Designing a minibinder against an ester cyclase

A site built mostly from beta strands poses a problem of mixed chemistry. On this ester cyclase from the Terrabacteria group, aliphatic and aromatic side chains lie among histidines and charged groups, and a binder must compensate for any water it strips from them.

The target sequence is: METTAKTASELVRSTPPSPLQVAFRELELYDVGNVTRVEEVFSPDFIDHTPLNPEEPGIVGMRALVENVCAGFTNIVHRVLFYRELPDGLVLIHWEMTATHTGEFLGVPATGKPVALKGIDIFRIVDGKVAELYHVEEMLKLAQQLGAQLG

The starting minibinder, 75 residues long, is: SLSISELLLGLQQIFDPDGPEEDRKKYFNYLKFKFKDSPYLELIKEIGEEFGFEDEDVEDYEEEDFEGLDLPLNQ

Folding the sequences together gives this model.
């Protein structure tokens, strides 16, 4: 019997409280679409080291990112392909996101098309919250799926 | 010292299953070489095992052995 990669939501439910569970809860934010939980997951002193908007590397920018993704897409599911816990509260996750393009994103009106992209996140978890994030996603592949230009 | 951002960019090169296998193996060996004194070396080895790369010994390698590779870490 072939098994598929578990979703962020499945992993949150099956993982005891830990830095690893917090990292899964961060991915789950998109899947449940509840922006009000951003402050529950991220430290008020949070820093995004690889922000899409370099002028907003803190929690304001992260909330905007979650809002923009959830406004552009529905049926968002993150599947965890690979993860490792590291010393000092670091967690690495390789994921695949699938979703439907149902709102404006990257200047492109909703197309109704399914999208998929992979990414890698490295989280630093401190006191049960995400304090730092390093991330990269297949943004060129996403733009191609939407028919958009990345700059 | 090498940063987590540099590690992340290097790892992305080896995650692409459609990339040439020989290039991904060269990137994997380069990451082991660059991070040889880093606490992240064991993570890199675990990732290589997950993707089926052989854990070759890079102890005797030097920077010249990787000249000509188009690596994001050198930019």
């Amino acid at each position: 019997m072939e098994t598929t990669a578990k979703t962020a939501s499945e992993l949150v439910r099956s993982t005891p409280p830990s830095p690893l569970q917090v990292a899964f809860r961060e991915l789950e934010l998109y899947d449940v679409g509840n922006v009000t939980r951003v402050e529950e997951v991220f430290s008020p002193d949070f820093i995004d080291h690889t922000p899409l908007n370099p002028e907003e590397p803190g929690i304001v920018g992260m909330r905007a990112l979650v809002e923009n993704v959830c406004a552009g897409f529905t049926n968002i599911v993150h599947r965890v392909l690979f993860y490792r816990e590291l010393p000092d509260g670091l967690v690495l996750i390789h994921w695949e996101m699938t979703a439907t393009h149902t709102g404006e994103f990257l200047g492109v009106p909703a197309t109704g098309k399914p999208v998929a992209l992979k990414g890698i996140d490295i989280f630093r978890i401190v006191d049960g919250k995400v304090a730092e994030l390093y991330h990269v996603e297949e943004m060129l592949k996403l733009a191609q799926q939407l028919g958009a230009q990345l700059g | 010292s090498l940063s987590i951002s540099e590690l992340l960019l290097g790892l992305q090169q080896i995650f692409d299953p459609d990339g040439p296998e020989e290039d991904r193996k060269k990137y994997f060996n380069y990451l082991k070489f660059k991070f040889k004194d880093s606490p992240y070396l064991e993570l890199i080895k675990e990732i290589g095992e997950e993707f089926g790369f052989e854990d070759e010994d890079v102890e005797d390698y030097e920077e010249e052995d990787f000249e000509g590779l188009d690596l994001p870490l050198n930019q």

All structures and binding outcomes here come from a model, and none is measured. Each step makes its swaps in the running best, which at first is the starting binder.

Step 1 pairs L8D in helix 1 with E46I in helix 3, and is predicted to destabilize the complex greatly. In the starting binder, Leu8 lies against the target's Ile120, Ile122, Tyr134, His135 and Val136, while Glu46 forms a salt bridge with target Arg84. The variant cannot be placed reliably. Burying a carboxylate and removing an ion pair could each be costly.

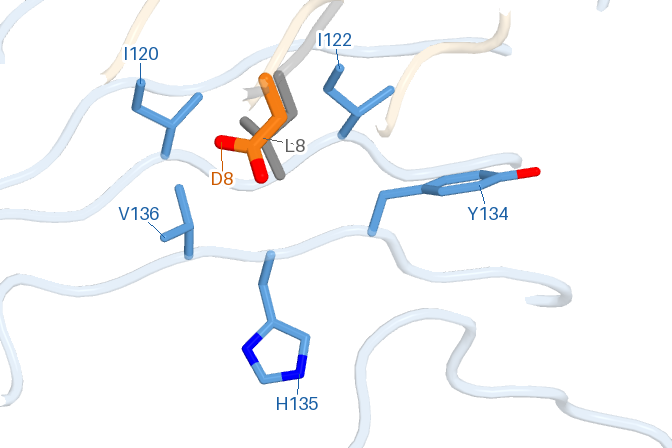
L8D is overlaid on the earlier pose, with the old side chain gray, the new one orange, and target Ile120, Ile122, Tyr134, His135 and Val136 blue. Dashes in these pictures mark polar contacts in a single prediction; only those that persist from model to model count as bonds in the text.

Step 2 tries L8F, E46R and F51L, leaving the design far less likely to bind, by the model. Again the pose is uncertain. A phenyl ring may not fit where Leu8 sits, and the binder's Arg46 would face a like charge in target Arg84. The original Phe51, in helix 3, only grazes target His94.

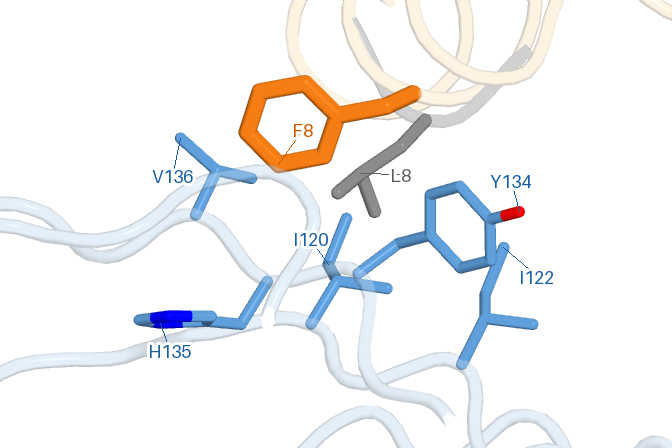
L8F is overlaid on the earlier pose beside target Ile120, Ile122, Tyr134 and Val136.

Step 3 combines Q12L and E46D, which are predicted to stabilize the complex greatly. In helix 1, Gln12 meets only target Val136, whereas Leu12 also reaches Ile120 and Glu138, plausibly burying more nonpolar surface. The binder's shorter Asp46 keeps the salt bridge and also rests against target Arg84. The binder shifts, bringing its Leu9 onto target Val136 and its Phe51 onto target Phe82. This becomes the running best.

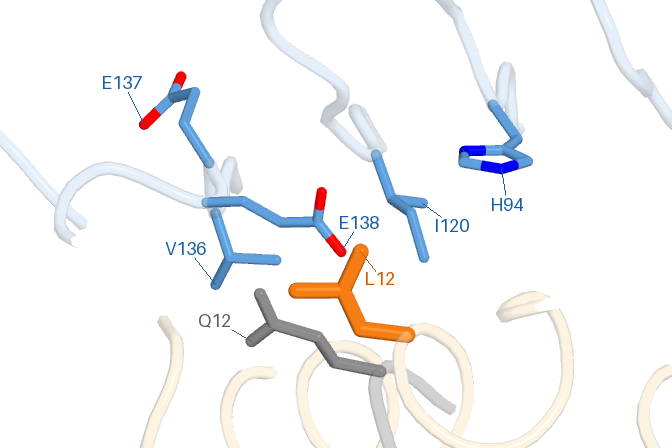
Q12L is shown with target Ile120, Val136 and Glu138.

In step 4, the loop swaps D16Y and P17M are predicted to destabilize the complex. The binder's Asp16 and Pro17 lightly touch target Lys141 and Lys118, respectively. Afterward, Tyr16 leans on target Glu138 and Met17 has no stable partner. The pose moves, pulling binder Leu9 off target Val136 and binder Leu12 off target Ile120 and Glu138, which may outweigh the contacts gained.

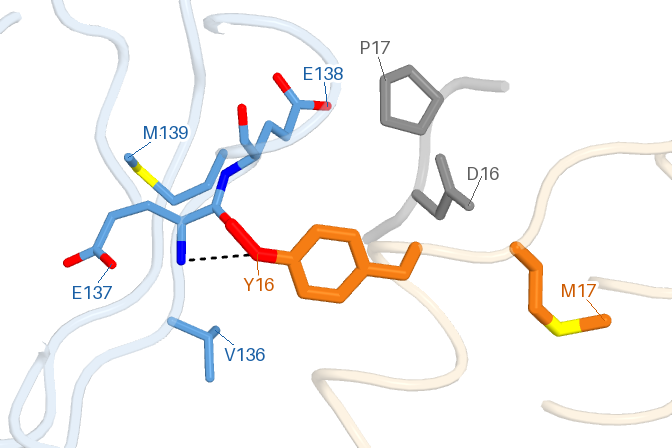
D16Y and P17M appear near target Val136 and Glu138, with the old binder overlaid on the new pose.

Step 5 introduces F15Y, I47H and L73E, and by the model binding is far less likely. Phe15 of helix 1 spans target Phe82, His94 and Ile120, but tyrosine retains only His94. In helix 3, His47 keeps isoleucine's contact with target Phe82 and adds a hydrogen bond to His94, while loop position 73 stays off the interface. The new bond apparently cannot repay the lost packing and the loss of binder Glu50's salt bridge to target Arg84.

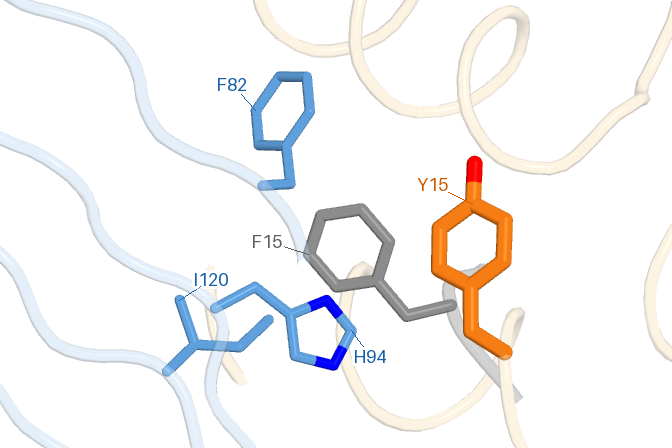
F15Y is shown with target Phe82, His94 and Ile120.

With L8Q, E50D and Q75F, step 6 is less likely to bind, by the model. The binder's Gln8 keeps most of leucine's neighbors and hydrogen bonds to the target backbone at Ile120 and Tyr134, perhaps too little return for dehydrating an amide. In helix 3, Asp50 keeps the bridge to target Arg84 but gives up glutamate's contact with Phe82. The binder's terminal residue finds no lasting partner in either form.

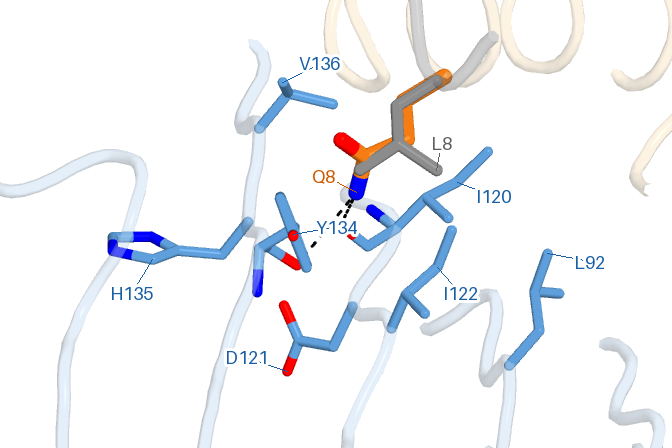
L8Q is shown among target Ile120, Ile122, Tyr134 and Val136.

Step 7 makes L8K, Y40L and D46G, a set predicted to destabilize the complex severely. No dependable pose results, so the explanation rests on the old contacts. Lysine would put a charge in Leu8's nonpolar surroundings, while glycine removes the bridge to target Arg84 and may loosen helix 3. Tyr40, in that helix, only skims target Leu86, Leu90 and Ile122.

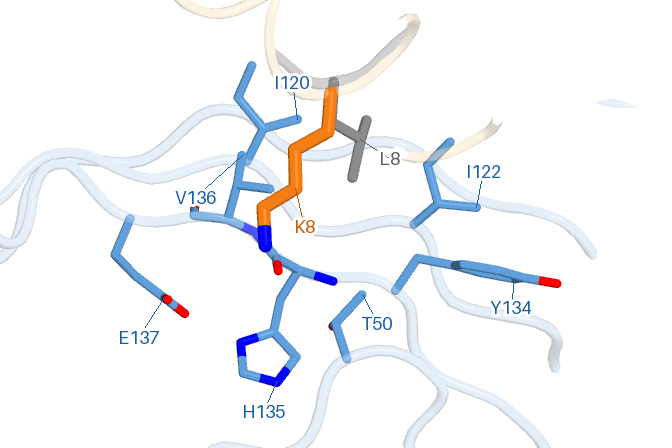
L8K is overlaid on the earlier pose near target Ile120, Ile122, Tyr134 and Val136.

Step 8 places L8I, L12K and I14E in helix 1, and the model finds binding much less likely. The binder's Ile8 loses target Ile120 and His135, its Lys12 holds only target Val136, and position 14 stays out of contact. As the pose shifts, binder Phe15 also leaves target Phe82. Poorer packing along this helix is a reasonable explanation.

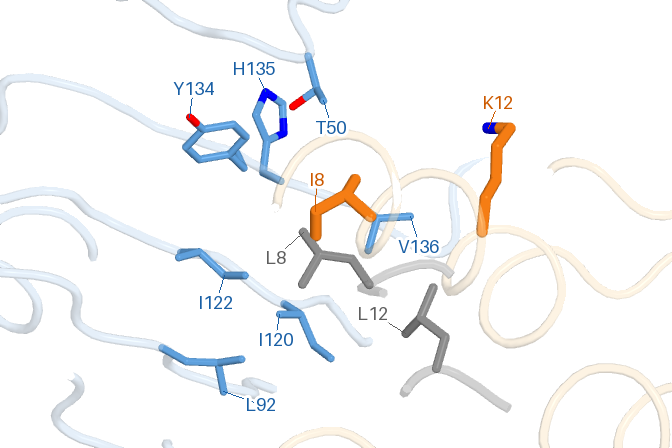
L8I and L12K are shown with target Ile120, Ile122, Tyr134 and Val136.

The swaps of step 9, E42K, D46E and L73I, are predicted to destabilize the complex. Binder positions 42 and 73 have no persistent target contact before or after. Glu46 still pairs with target Arg84 but lacks aspartate's packing against it, and binder Asp16 now lies near target Glu138, a like charge. Either change might contribute.

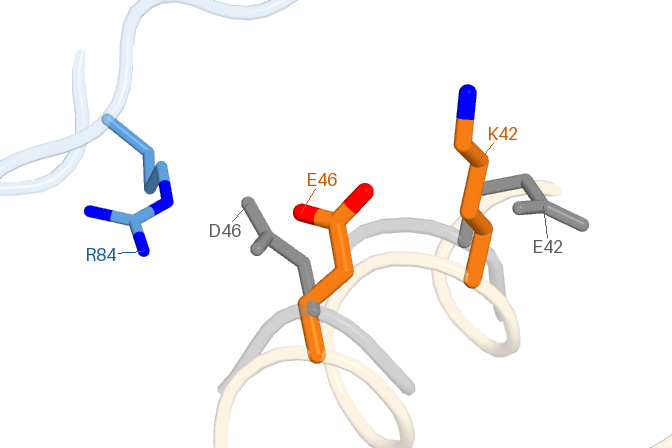
D46E and E42K are shown with target Arg84.

Step 10 brings S5E, Y40F and I47V, together predicted to stabilize the complex. In helix 1, Glu5 settles against target Thr50, which serine only brushes. The binder's Phe40 turns tyrosine's glancing contacts with target Leu86 and Ile122 into real packing, perhaps because a ring without a hydroxyl suits these aliphatic neighbors. Its Val47 stays on target Phe82, though its Phe51 leaves that ring and its Glu50 loses the bridge to target Arg84. All three swaps enter the running best.

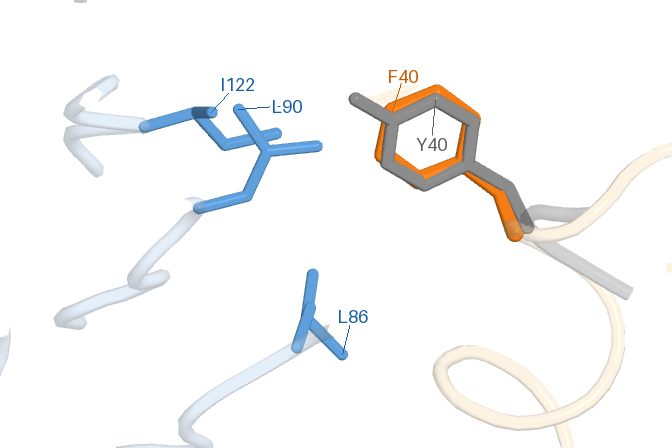
Y40F is shown with target Leu86, Leu90 and Ile122.

In step 11, L9E, S38T and Y61E leave predicted stability about unchanged, and the running best stands. The binder's Glu9 retains little of leucine's contact with target Val136, and its Phe40 slips off target Ile122. Loop positions 38 and 61 remain unengaged. The weakened contacts seem dispensable in this setting.

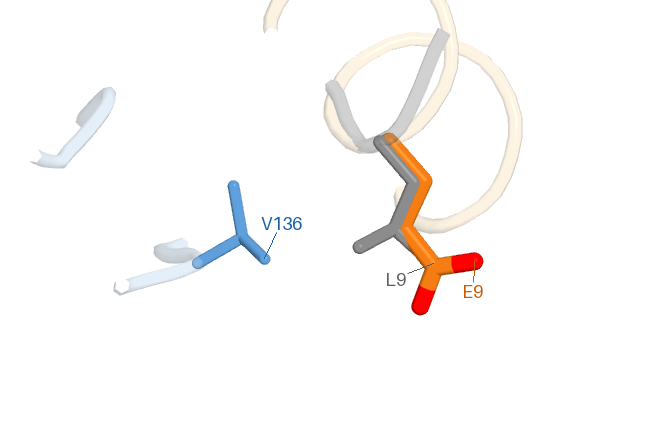
L9E is shown beside target Val136.

Step 12 joins L8I, F15V and D46E, for a large predicted destabilization. The binder's Ile8 loses target His135, and its small Val15 reaches target His94 but no longer Phe82 or Ile120. Glu46 preserves the bridge to target Arg84. Removing the aromatic ring probably leaves a gap, although its share of the loss cannot be separated out.

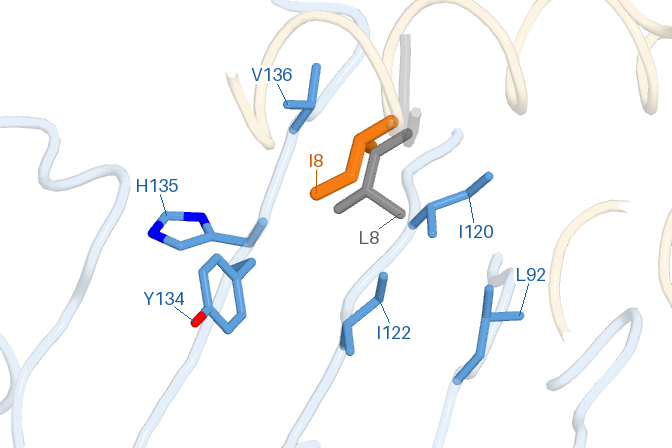
L8I is shown among target Ile120, Ile122, Tyr134, His135 and Val136.

After L9F, L12G and F15H in step 13, the design is far less likely to bind, by the model. The three original side chains together cover target Val136, Ile120, Glu138, Phe82 and His94, and the variant has no trustworthy placement. Glycine removes a side chain and favors helices poorly, while histidine makes the ring polar, so both packing and helix 1 itself may suffer.

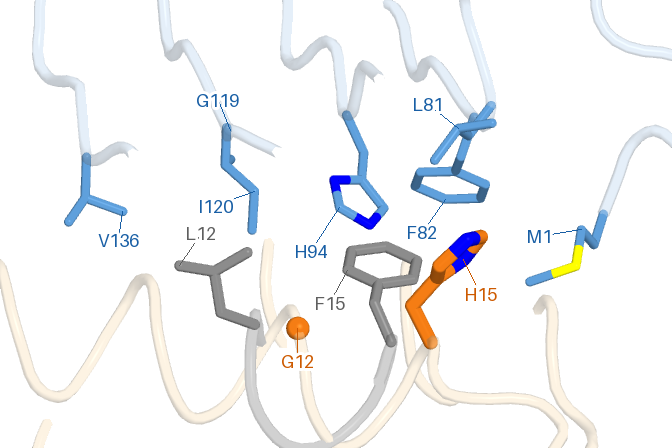
F15H and L12G are shown with target Phe82, His94, Ile120 and Val136.

Step 14 applies I4G and E50D and is predicted to destabilize the complex strongly. Ile4, early in helix 1, rests on target Tyr134, which glycine hardly reaches. The binder's Glu5, Leu12 and Asp16 also lose their respective contacts with target Thr50, Glu138 and Lys141. Since binder Asp50 keeps target Phe82 and gains a bridge to Arg84, the glycine is the likelier cause, though unproven.

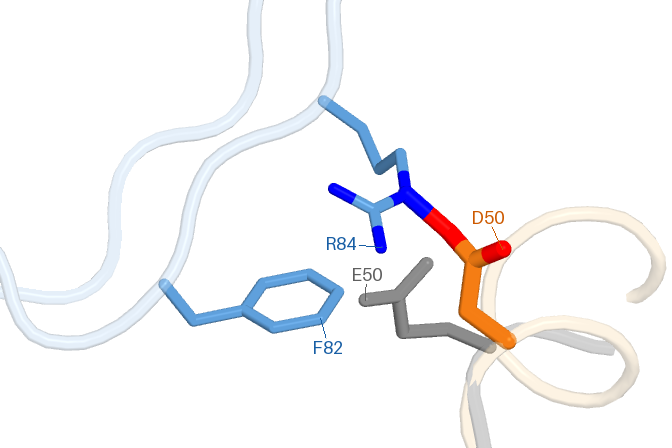
E50D appears with target Phe82 and Arg84, with the old binder overlaid on the new pose.

Step 15 uses L7I, L8I and D46E, and binding becomes far less likely, by the model. Binder position 7 loses its faint touch on target Ile122, Ile8 loses target His135, and Glu46 scarcely meets target Arg84, which pairs with binder Glu50 instead. Isoleucine branches closer to the backbone than leucine, so shape may matter even when chemical class is preserved.

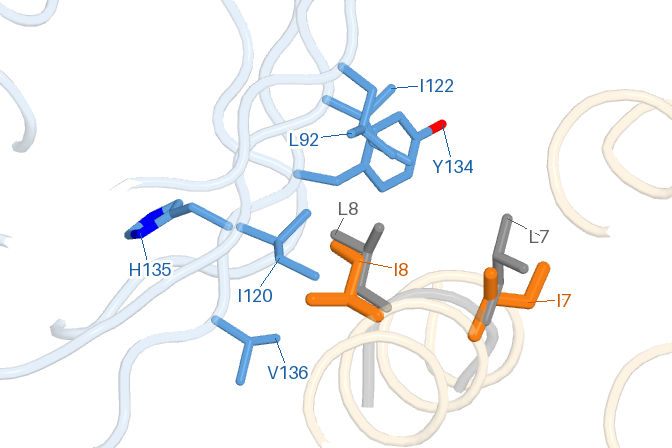
L8I and L7I are shown with target Ile120, Ile122, Tyr134 and His135.

In step 16, I4K and F40Y are predicted to destabilize the complex. The binder's Lys4 keeps target Tyr134 and adds Ile122, but brings a charge toward nonpolar surface. Its Tyr40 holds target Leu86 and loses Ile122, consistent with the preference for phenylalanine suggested by step 10.

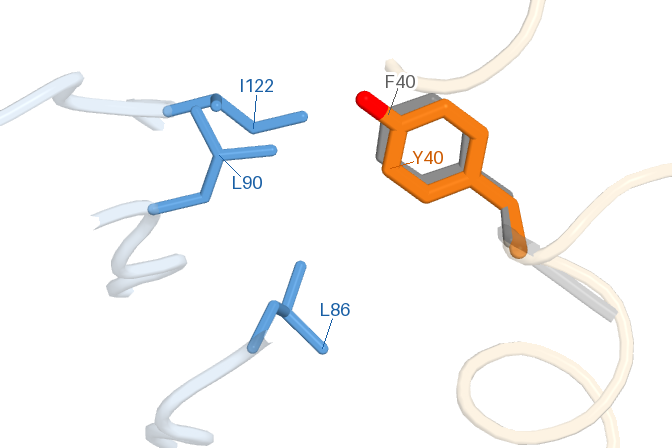
F40Y is shown with target Leu86, Leu90 and Ile122.

Step 17 makes P17E, F51V and G68D, giving a design more likely to bind, by the model, and a new running best. Pro17's slight touch on target Lys118 disappears, and none of the new side chains, in the loops or helix 3, engages the target steadily. Binder Leu12 gains target Glu137, but the contacts do not clearly explain the improvement.

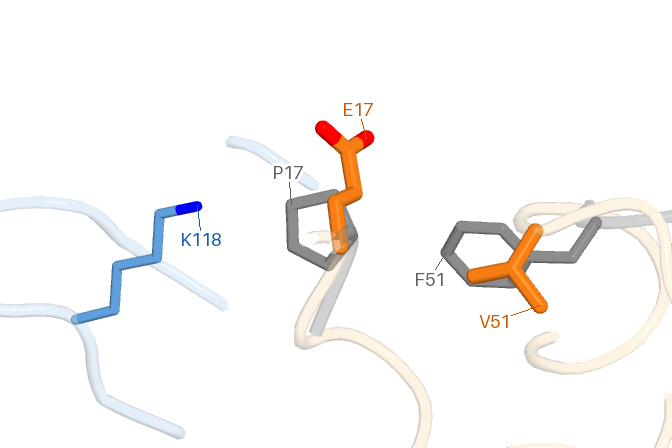
P17E and F51V are shown with target Lys118.

The best design overall carries S5E, Q12L, P17E, Y40F, E46D, I47V, F51V and G68D. By the model, it is far more likely to bind than the start, and its interface is predicted with confidence.

Its sequence is: SLSIEELLLGLLQIFDEDGPEEDRKKYFNYLKFKFKDSPFLELIKDVGEEVGFEDEDVEDYEEEDFEDLDLPLNQ

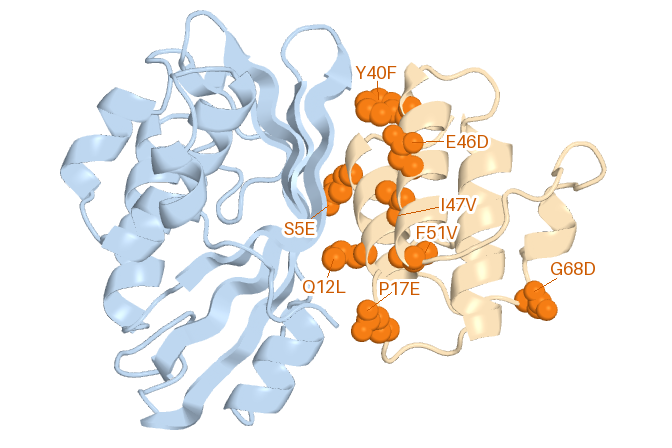
The whole final complex shows the target in pale blue, the binder in pale orange, and side chains that differ from the start as orange spheres.

Because the swaps always come in groups, preferences at single positions are inferences. The predictions favor a nonpolar face on binder helix 1, with Ile4 on target Tyr134, Leu8 among target Ile120, Ile122, Tyr134 and Val136, and Leu12 reaching from target Ile120 to Glu138. The binder's Phe15 completes that face across target Phe82, His94 and Ile120, while its position 9 appears more tolerant.

On helix 3, they favor Phe40 against target Leu86 and Ile122, a small aliphatic residue at 47 on target Phe82, and a short acid at 46 paired with target Arg84. Binder Leu43, never varied, covers target Leu86 and Leu92. Around these, the binder's Glu5, Asp16 and Glu50 meet target Thr50, Lys141 and Phe82, respectively. The predictions argue against charge or glycine at binder positions 4 and 12, a polar or differently shaped residue at 8, a smaller or more polar one at 15, and removal of the acid at 46.